Designing a minibinder for the FKBP-type domain of trigger factor

The target is the FKBP-type PPIase domain of trigger factor from Maridesulfovibrio salexigens: GELASVTFSAEMDGEPIPGVQADNFDLPIGEGHSLEEFEEFVKTLKAGESGETDITFPEDFINSDLAGKTATMKVTVHAVKERKMP

The starting design is a helical minibinder of 72 residues: PEEIIEELIRIVREAAKGDEEAARRAQDRVFEIAEEAAERGLPSRRVRRAIFFAILAVIIIINEYREREKQQ

The site is a hydrophobic surface formed by target Phe8, Val20, Phe25, Leu35, Phe38, Ile55, Phe57, Pro58 and Phe61. Beside it, a loop carrying target Gly32, His33 and Ser34 leads into an acidic helix. The binder lays helix 3 across this surface, with helices 1 and 2 touching the margins. Every structure here is a model, and every effect on binding comes from a computed interface score rather than an experiment. Each step mutates the baseline, meaning the best design so far.

1. Binder Arg48 goes to Phe, Phe52 to Gly and Asn63 to Met, all in helix 3. Arg48 forms a salt bridge with target Glu36, Phe52 rests against target Ser34, Leu35, Phe38 and Ile55, and Asn63 hydrogen-bonds to the target backbone at Gly19 and Gln21. Computed binding goes down sharply, and the starting design remains the baseline. The variant cannot be placed reliably on the target. Losing a large hydrophobic side chain and polar anchors together is a plausible cause.

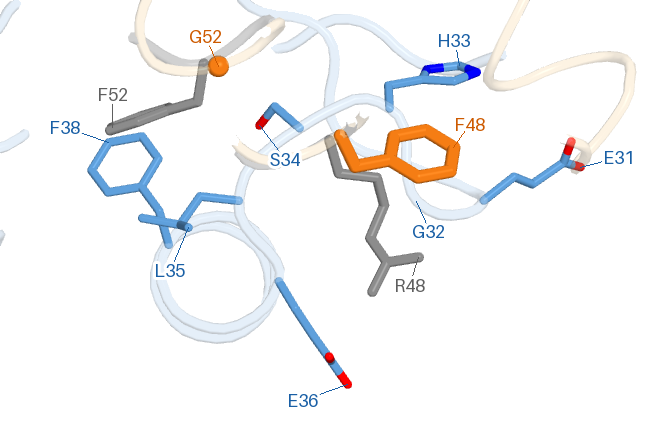
Binder Arg48 to Phe and Phe52 to Gly, overlaid on the earlier pose, with old side chains in gray, new ones in orange, and target residues including Ser34, Leu35, Glu36 and Phe38 in blue. Only one of the repeated predictions is pictured each time, with dashes for its possible hydrogen bonds; some don't hold up in repeat predictions, and the text doesn't count them.

2. The binder mutations are Arg49 to Tyr, Phe52 to Ile and Phe53 to Ile. Arg49 touches target Leu35, Phe52 occupies the patch around target Phe38, and Phe53 covers target Ile55 through Pro58 as well as Phe61. The variant is far inferior by the score and is dropped. No dependable bound arrangement emerges. Short, branched isoleucines may fail to fill the space of the rings, although the Arg49 change could also contribute.

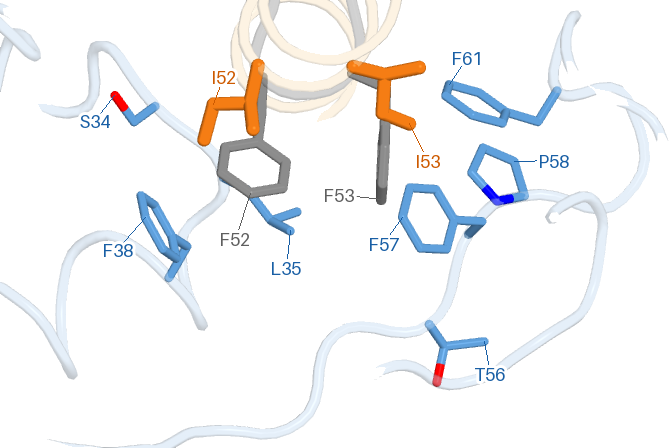
Binder Phe52 to Ile and Phe53 to Ile, with target Leu35, Phe38, Phe57 and Phe61.

3. Binder Ile51 goes to Val, Phe52 to Met and Ile55 to His. Ile51 only grazes target His33, Phe52 sits against target Leu35 and Phe38, and binder Ile55 lies on target Phe25. The modelled interface improves, and all three mutations enter the baseline. Val51 now rests on target His33, Met52 keeps the partners of the phenylalanine, and His55 adds a hydrogen bond to target His33 while staying on Phe25. In helix 2, binder Phe31 and Ala34 also meet target His33, and Glu35 pairs with target Arg83, although binder Arg45 loses its salt bridge to target Glu36. Enclosing the target histidine probably helps, but no single mutation can be credited.

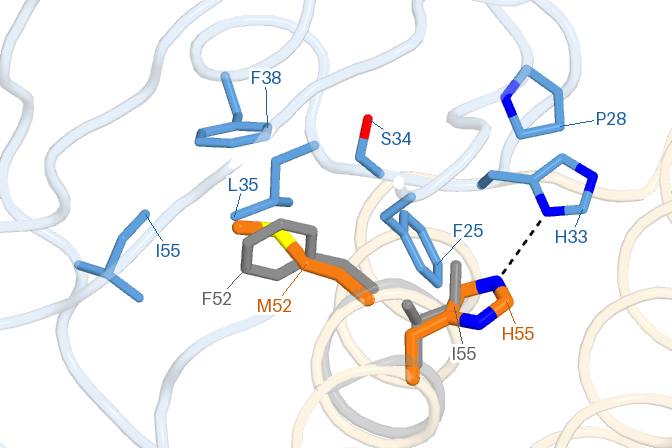
Binder Phe52 to Met and Ile55 to His, with target Phe25, His33, Leu35 and Phe38.

4. This step takes binder Glu35 to Ile, Ile60 to Ala and Asn63 to Glu. Glu35 pairs with target Arg83, Ile60 contacts target Val20 and Phe61, and Asn63 bonds to the target backbone. The set is predicted to destabilize the complex greatly and is not kept. The model finds no convincing placement. Possible causes are the missing charge partner for Arg83, the smaller side chain at position 60, and glutamate's inability to donate a hydrogen bond as asparagine does.

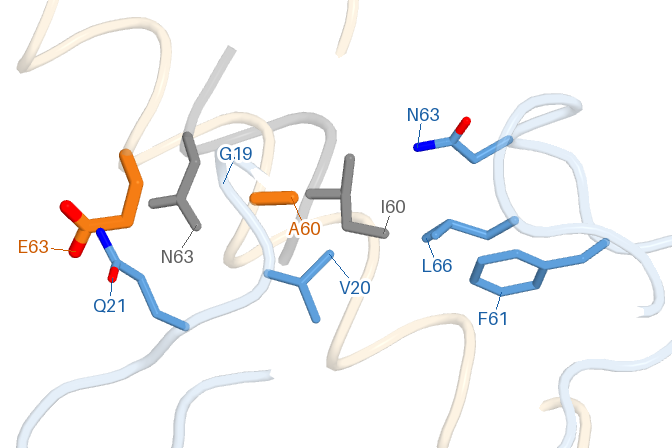
Binder Ile60 to Ala and Asn63 to Glu, with target Gly19, Val20, Gln21 and Phe61.

5. Binder Arg13 goes to Val, Arg45 to Ser and Ile59 to Phe. Arg13 has no lasting target contact, Arg45 touches target Leu35 and pairs with Glu37, and Ile59 sits among target Phe8, Ala22 and Phe25. Computed binding falls steeply, so the baseline stands. Because the bound geometry is uncertain, crowding by the new ring and loss of the salt bridge are only conjectures.

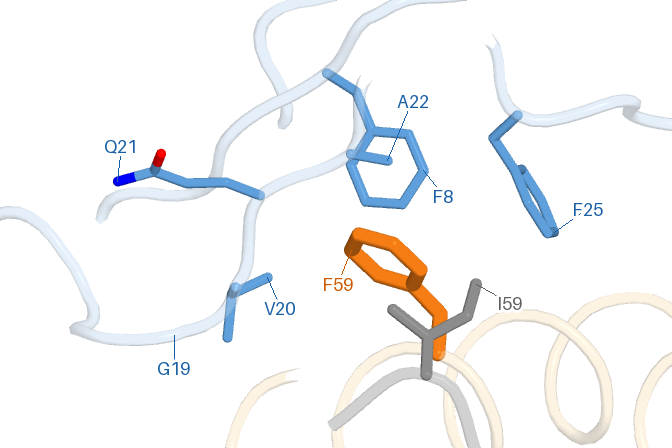
Binder Ile59 to Phe, with target Phe8, Ala22 and Phe25.

6. The binder mutations are Arg13 to Trp, Ala34 to Arg and Arg45 to Tyr. Arg13 lies off the interface, Ala34 touches target His33, and Arg45 engages target Leu35 and Glu37. The modelled interface deteriorates markedly, and the variant is discarded. Trp13 reaches target Ile62 and Arg34 meets target Pro28, but Tyr45 merely brushes target Glu36, and binder Phe31 leaves target His33. The new contacts apparently cannot repay the lost salt bridge and the looser packing around that histidine.

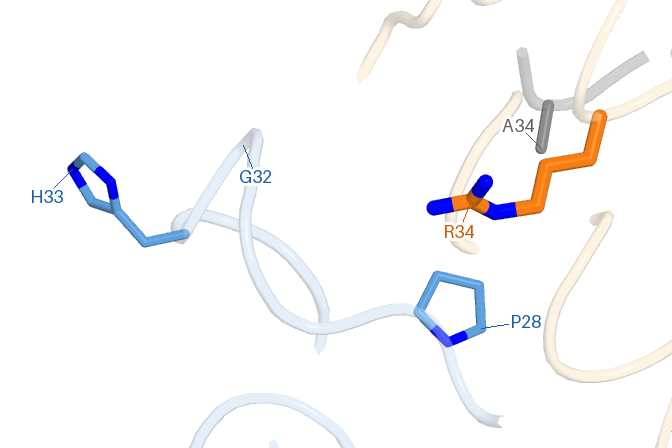
Binder Ala34 to Arg, with target Pro28, Gly32 and His33.

7. Binder Tyr65 goes to Leu, at a helix 3 position with no persistent target contact. The mutation is predicted to be harmless but brings no gain, so the baseline keeps tyrosine. Leucine also stays clear of the target, which is probably why the exchange matters little.

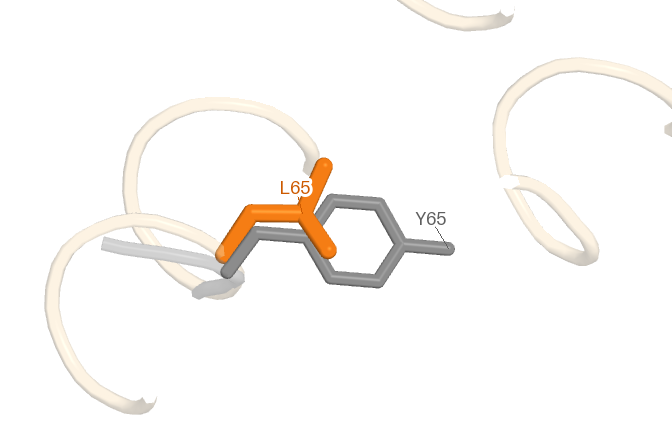
Binder Tyr65 to Leu, with no target residue near enough to draw.

8. Binder Met52 goes to Trp. The methionine contacts target Ser34, Leu35, Phe38 and Ile55. Computed binding is essentially unchanged, and methionine stays. Tryptophan meets the same residues, while binder Arg48 gains contact with target Glu36, and binder Arg45 and Ile59 lose target Leu35 and Phe8, respectively. This patch seems to accommodate a larger hydrophobic group without rewarding the added bulk.

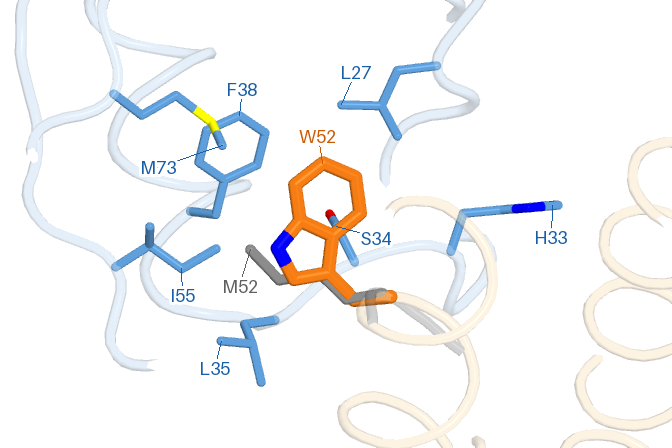
Binder Met52 to Trp, with target Ser34, Leu35, Phe38 and Ile55.

9. Binder Glu35 goes to Asp in helix 2. The glutamate lies against target Arg83 and forms a salt bridge with it. The mutation is predicted to stabilize the complex and joins the baseline. Asp35 retains the salt bridge and adds a hydrogen bond to target His33. Being shorter by a methylene group, it appears to hold its carboxylate where both partners can use it, outweighing its closeness to the like-charged target Glu31.

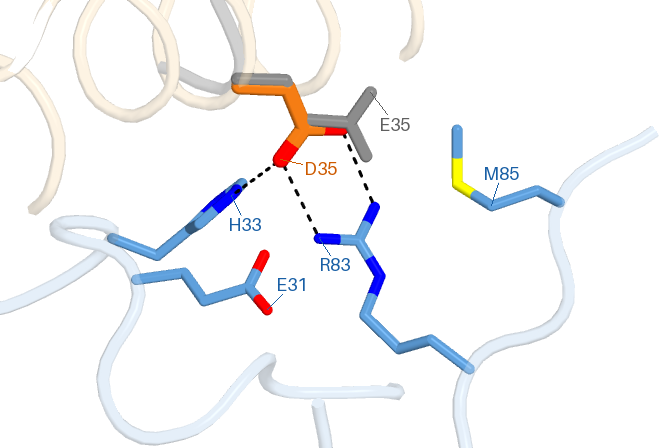
Binder Glu35 to Asp, with target Glu31, His33 and Arg83.

10. This step takes binder Lys17 to Arg, Pro43 to Ala and Arg66 to Glu. Pro43, in the loop before helix 3, lightly touches target Gly32, and the other two have no regular target partner. The variant is inferior by the score and is set aside. Contacts at the mutated positions stay as they are, but binder Arg48 loses target Leu35, suggesting an indirect effect.

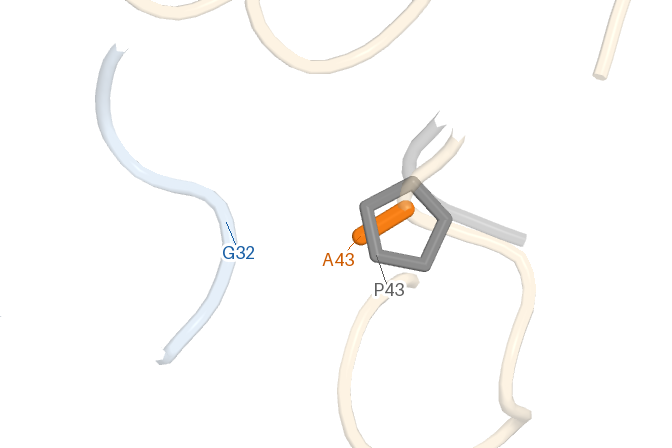
Binder Pro43 to Ala, with target Gly32.

11. Binder Pro43 goes to Ala alone, at the same glancing contact with target Gly32. Computed binding goes down, and proline is retained. Ala43 still grazes the glycine, but binder Arg48 again loses target Leu35, and binder Phe31 trades target Phe25 for Leu3 and Arg83. This mutation could therefore account for the preceding result. Proline's restricted backbone may hold the loop in a shape that positions the flanking helices.

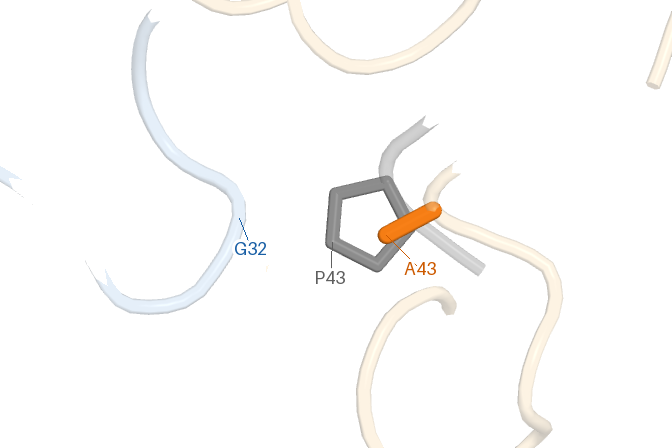
Binder Pro43 to Ala as a single mutation, beside target Gly32.

12. The binder mutations are Glu21 to Arg, Ala38 to Tyr and Glu39 to Phe, all in helix 2. Ala38 just reaches target Glu31, and neither binder glutamate contacts the target consistently. The variant is superior by the score and becomes the baseline. Tyr38 lies against target Glu31, whereas Arg21 and Phe39 find no steady partner. The added packing may help, as may a less negative binder facing an acidic target, and this step cannot separate the two.

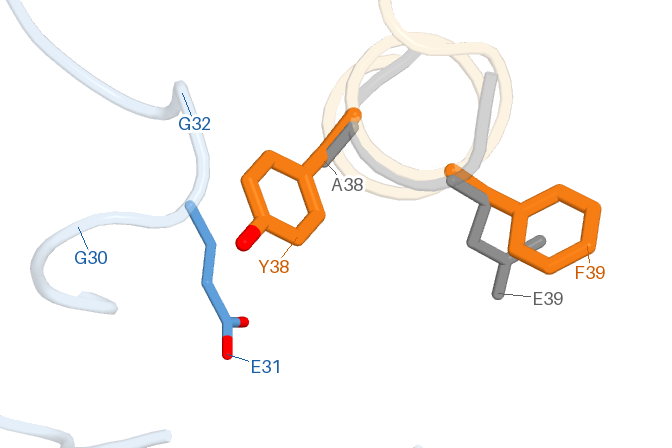
Binder Ala38 to Tyr and Glu39 to Phe, with target Gly30, Glu31 and Gly32.

13. Binder Arg49 goes to Trp. The arginine lies against target Leu35 and Pro58. The mutation is predicted to be very harmful and is not adopted. Tryptophan touches the same pair, but binder Arg48 loses target Leu35 and binder His55 loses target Phe25. A rigid indole may shift the helix where a flexible arginine fits, and the lost positive charge may matter too. The contacts only partly explain so large an effect.

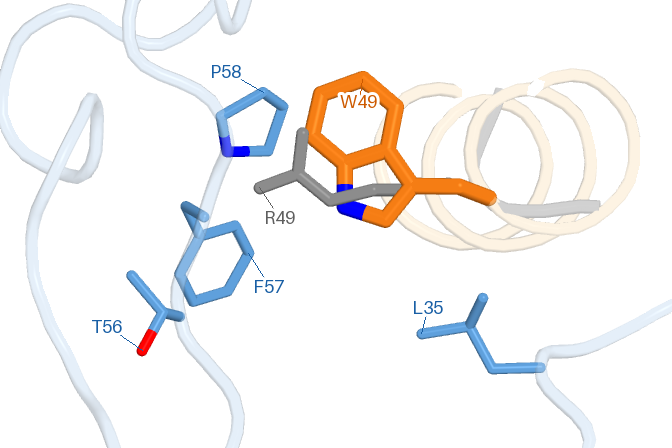
Binder Arg49 to Trp, with target Leu35, Thr56, Phe57 and Pro58.

14. Binder Ala16 goes to Phe, Gln27 to Ile and Phe53 to Tyr. Ala16 and Gln27 skim target Ile62 and Phe25, respectively, while Phe53 covers target Ile55 through Pro58 and Phe61. The modelled interface deteriorates, leaving the baseline in place. Phe16 and Ile27 make fuller contact with their partners, and Tyr53 hydrogen-bonds to the backbone of target Thr56. However, Tyr53 leaves target Ile55, and binder His55 loses its hydrogen bond to target His33. These central losses seem to outweigh the gains.

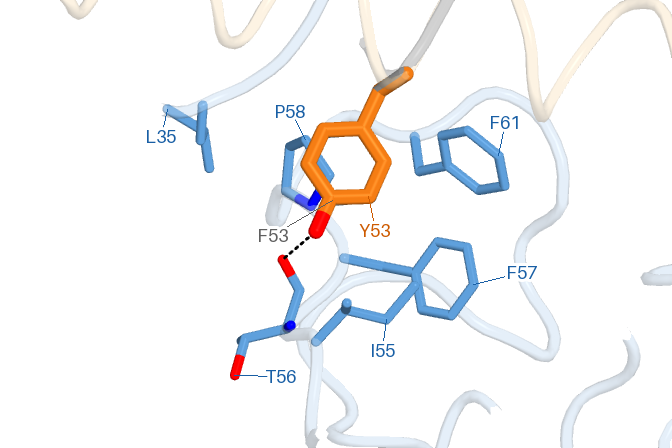
Binder Phe53 to Tyr, with target Ile55, Thr56, Phe57, Pro58 and Phe61.

15. This step takes binder Ala16 to Glu, Phe53 to Glu and Ile60 to Val. Ala16 brushes target Ile62, Phe53 lies on the patch around target Phe57, and Ile60 contacts target Val20 and Phe61. Computed binding drops heavily, and none is kept. Glu16 has no stable contact, Glu53 retains only target Pro58 and Phe61, and Val60 touches target Gly19 and Val20 but no longer Phe61. Placing a charge on a nonpolar surface while thinning the packing nearby is the likely cost.

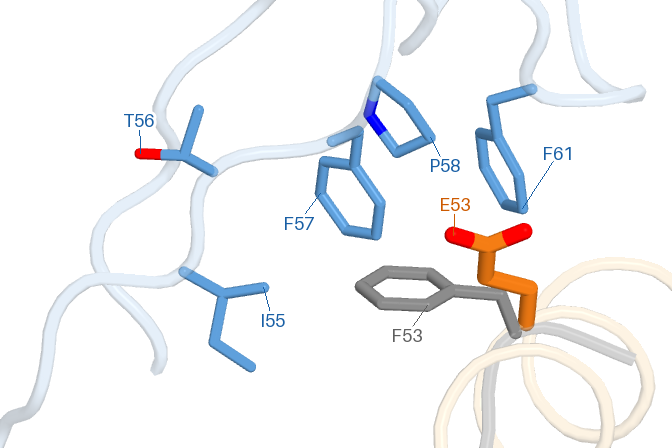
Binder Phe53 to Glu, with target Ile55, Phe57, Pro58 and Phe61.

16. Binder Asp35 goes to Glu, Tyr38 to Ala and Met52 to Phe, each its starting identity. Asp35 links target His33 and Arg83, Tyr38 rests on target Glu31, and Met52 contacts target Ser34, Leu35, Phe38 and Ile55. The variant is far inferior by the score, and the baseline holds. Glu35 keeps only the salt bridge, Ala38 makes faint contact, and Phe52 misses target Ser34. Binder Arg45 and Arg48 also leave target Leu35. The result fits the earlier preference for aspartate, without showing that phenylalanine itself is at fault.

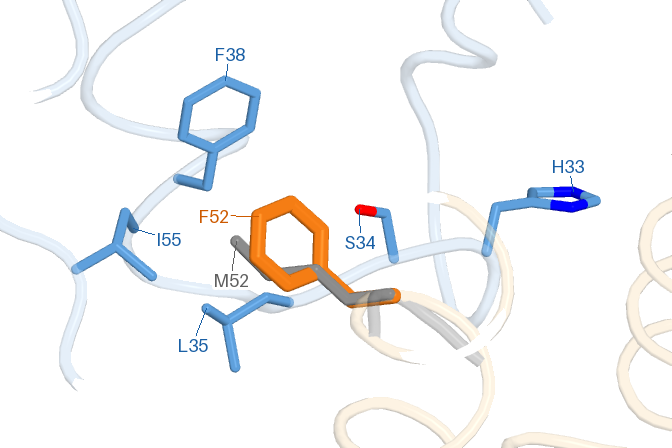
Binder Met52 to Phe, with target Ser34, Leu35, Phe38 and Ile55.

17. The binder mutations are Ala34 to Tyr, Asp35 to Gln and Val51 to Asn. All three old residues contact target His33, and Asp35 also pairs with target Arg83. Together they are predicted to destabilize the complex severely and are rejected. Tyr34 meets target Pro28, Gln35 touches target Arg83 without a salt bridge, and Asn51 has no lasting partner. Binder Phe31 also loses target His33, and binder Arg45 no longer pairs with target Glu37. Opening the enclosure around the histidine probably explains much of the decline.

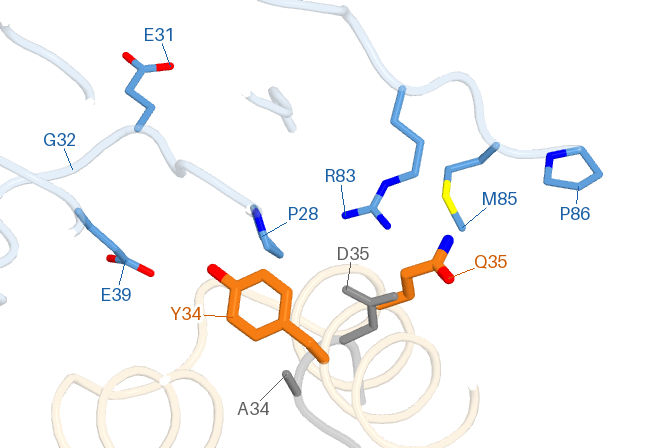
Binder Ala34 to Tyr and Asp35 to Gln, with target Pro28, Glu31, Gly32 and Arg83.

18. Binder Arg48 goes to Tyr, Val51 to Ser and His55 to Tyr. Arg48 touches target Gly32 and Leu35, bonds to the backbone of Ser34 and pairs with Glu39. Binder Val51 and His55 both engage target His33. Computed binding goes down by a wide margin, and the baseline is unchanged. The variant has no trustworthy bound model, but the loss of a charged anchor and of close partners for the histidine is a reasonable explanation.

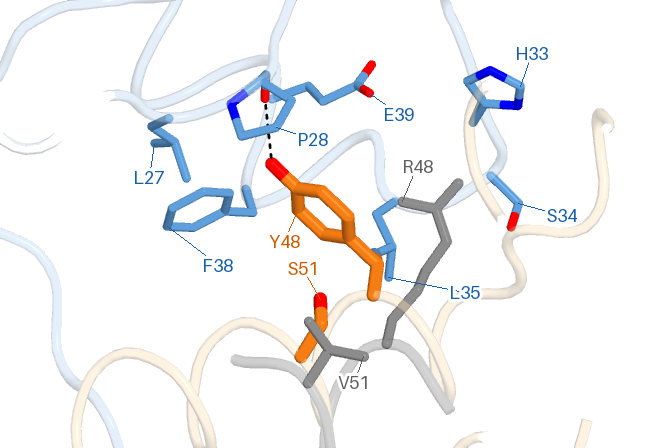
Binder Arg48 to Tyr and Val51 to Ser, with target His33, Ser34, Leu35 and Glu39.

19. Binder Glu7 goes to Arg, at a helix 1 position with no sustained target contact. The mutation is predicted to be harmful, so glutamate stays. Arginine likewise finds no target partner, and the contacts do not explain the result.

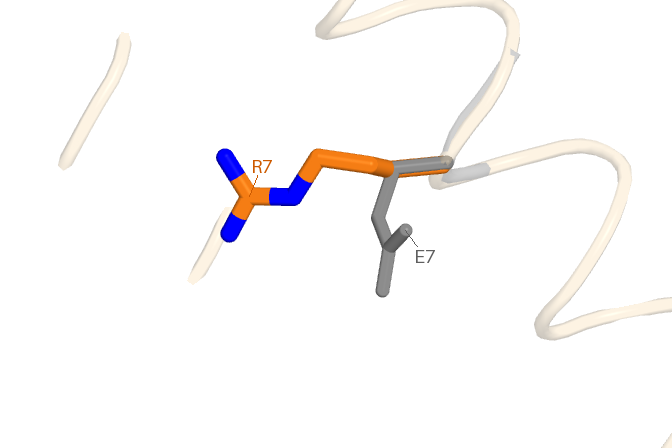
Binder Glu7 to Arg, with no target residue close enough to show.

The best design overall is the baseline set in step 12: PEEIIEELIRIVREAAKGDERAARRAQDRVFEIADEAYFRGLPSRRVRRAVMFAHLAVIIIINEYREREKQQ

It carries Glu21 to Arg, Glu35 to Asp, Ala38 to Tyr, Glu39 to Phe, Ile51 to Val, Phe52 to Met and Ile55 to His. It is far superior to the starting design by the score, and its interface is modelled with confidence.

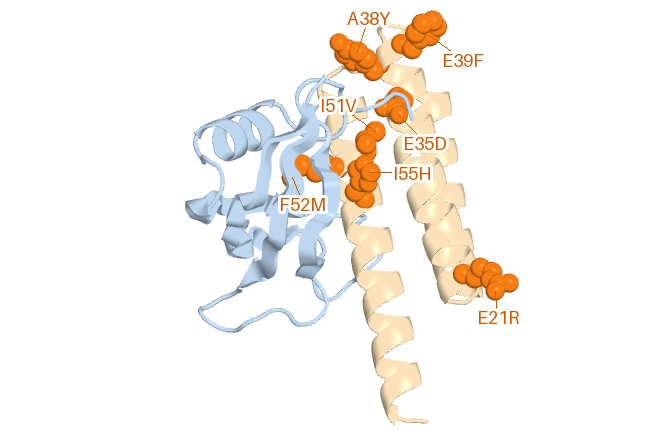
The final complex, with the target in pale blue, the binder in pale orange, and side chains that differ from the start as orange spheres.

Against this target, the predictions favor a hydrophobic face on binder helix 3. Met52 covers target Leu35 and Phe38, where tryptophan does about as well. Binder Phe53 lies on target Phe57 and Phe61, and the aliphatic Leu56, Ile59 and Ile60 extend the face toward target Phe8 and Val20. The predictions also favor surrounding target His33 with aromatic Phe31, compact Ala34 and Val51, and hydrogen bonds from His55 and Asp35. The short acid at position 35, which also reaches target Arg83, is the only gain traced to a single mutation.

At the edges, the favored binder sets Arg45 and Arg48 against target Glu37 and Glu39, lays Tyr38 on target Glu31, and offers the amide of its Asn63 to the target backbone. Single mutations argue for keeping flexible Arg49 over tryptophan, the loop's Pro43 over alanine and, for unclear reasons, Glu7 over arginine. Combined mutations suggest, less firmly, avoiding small or charged residues in place of the large hydrophobic ones, bulky side chains at position 34, and peripheral contacts gained at the expense of those around target His33.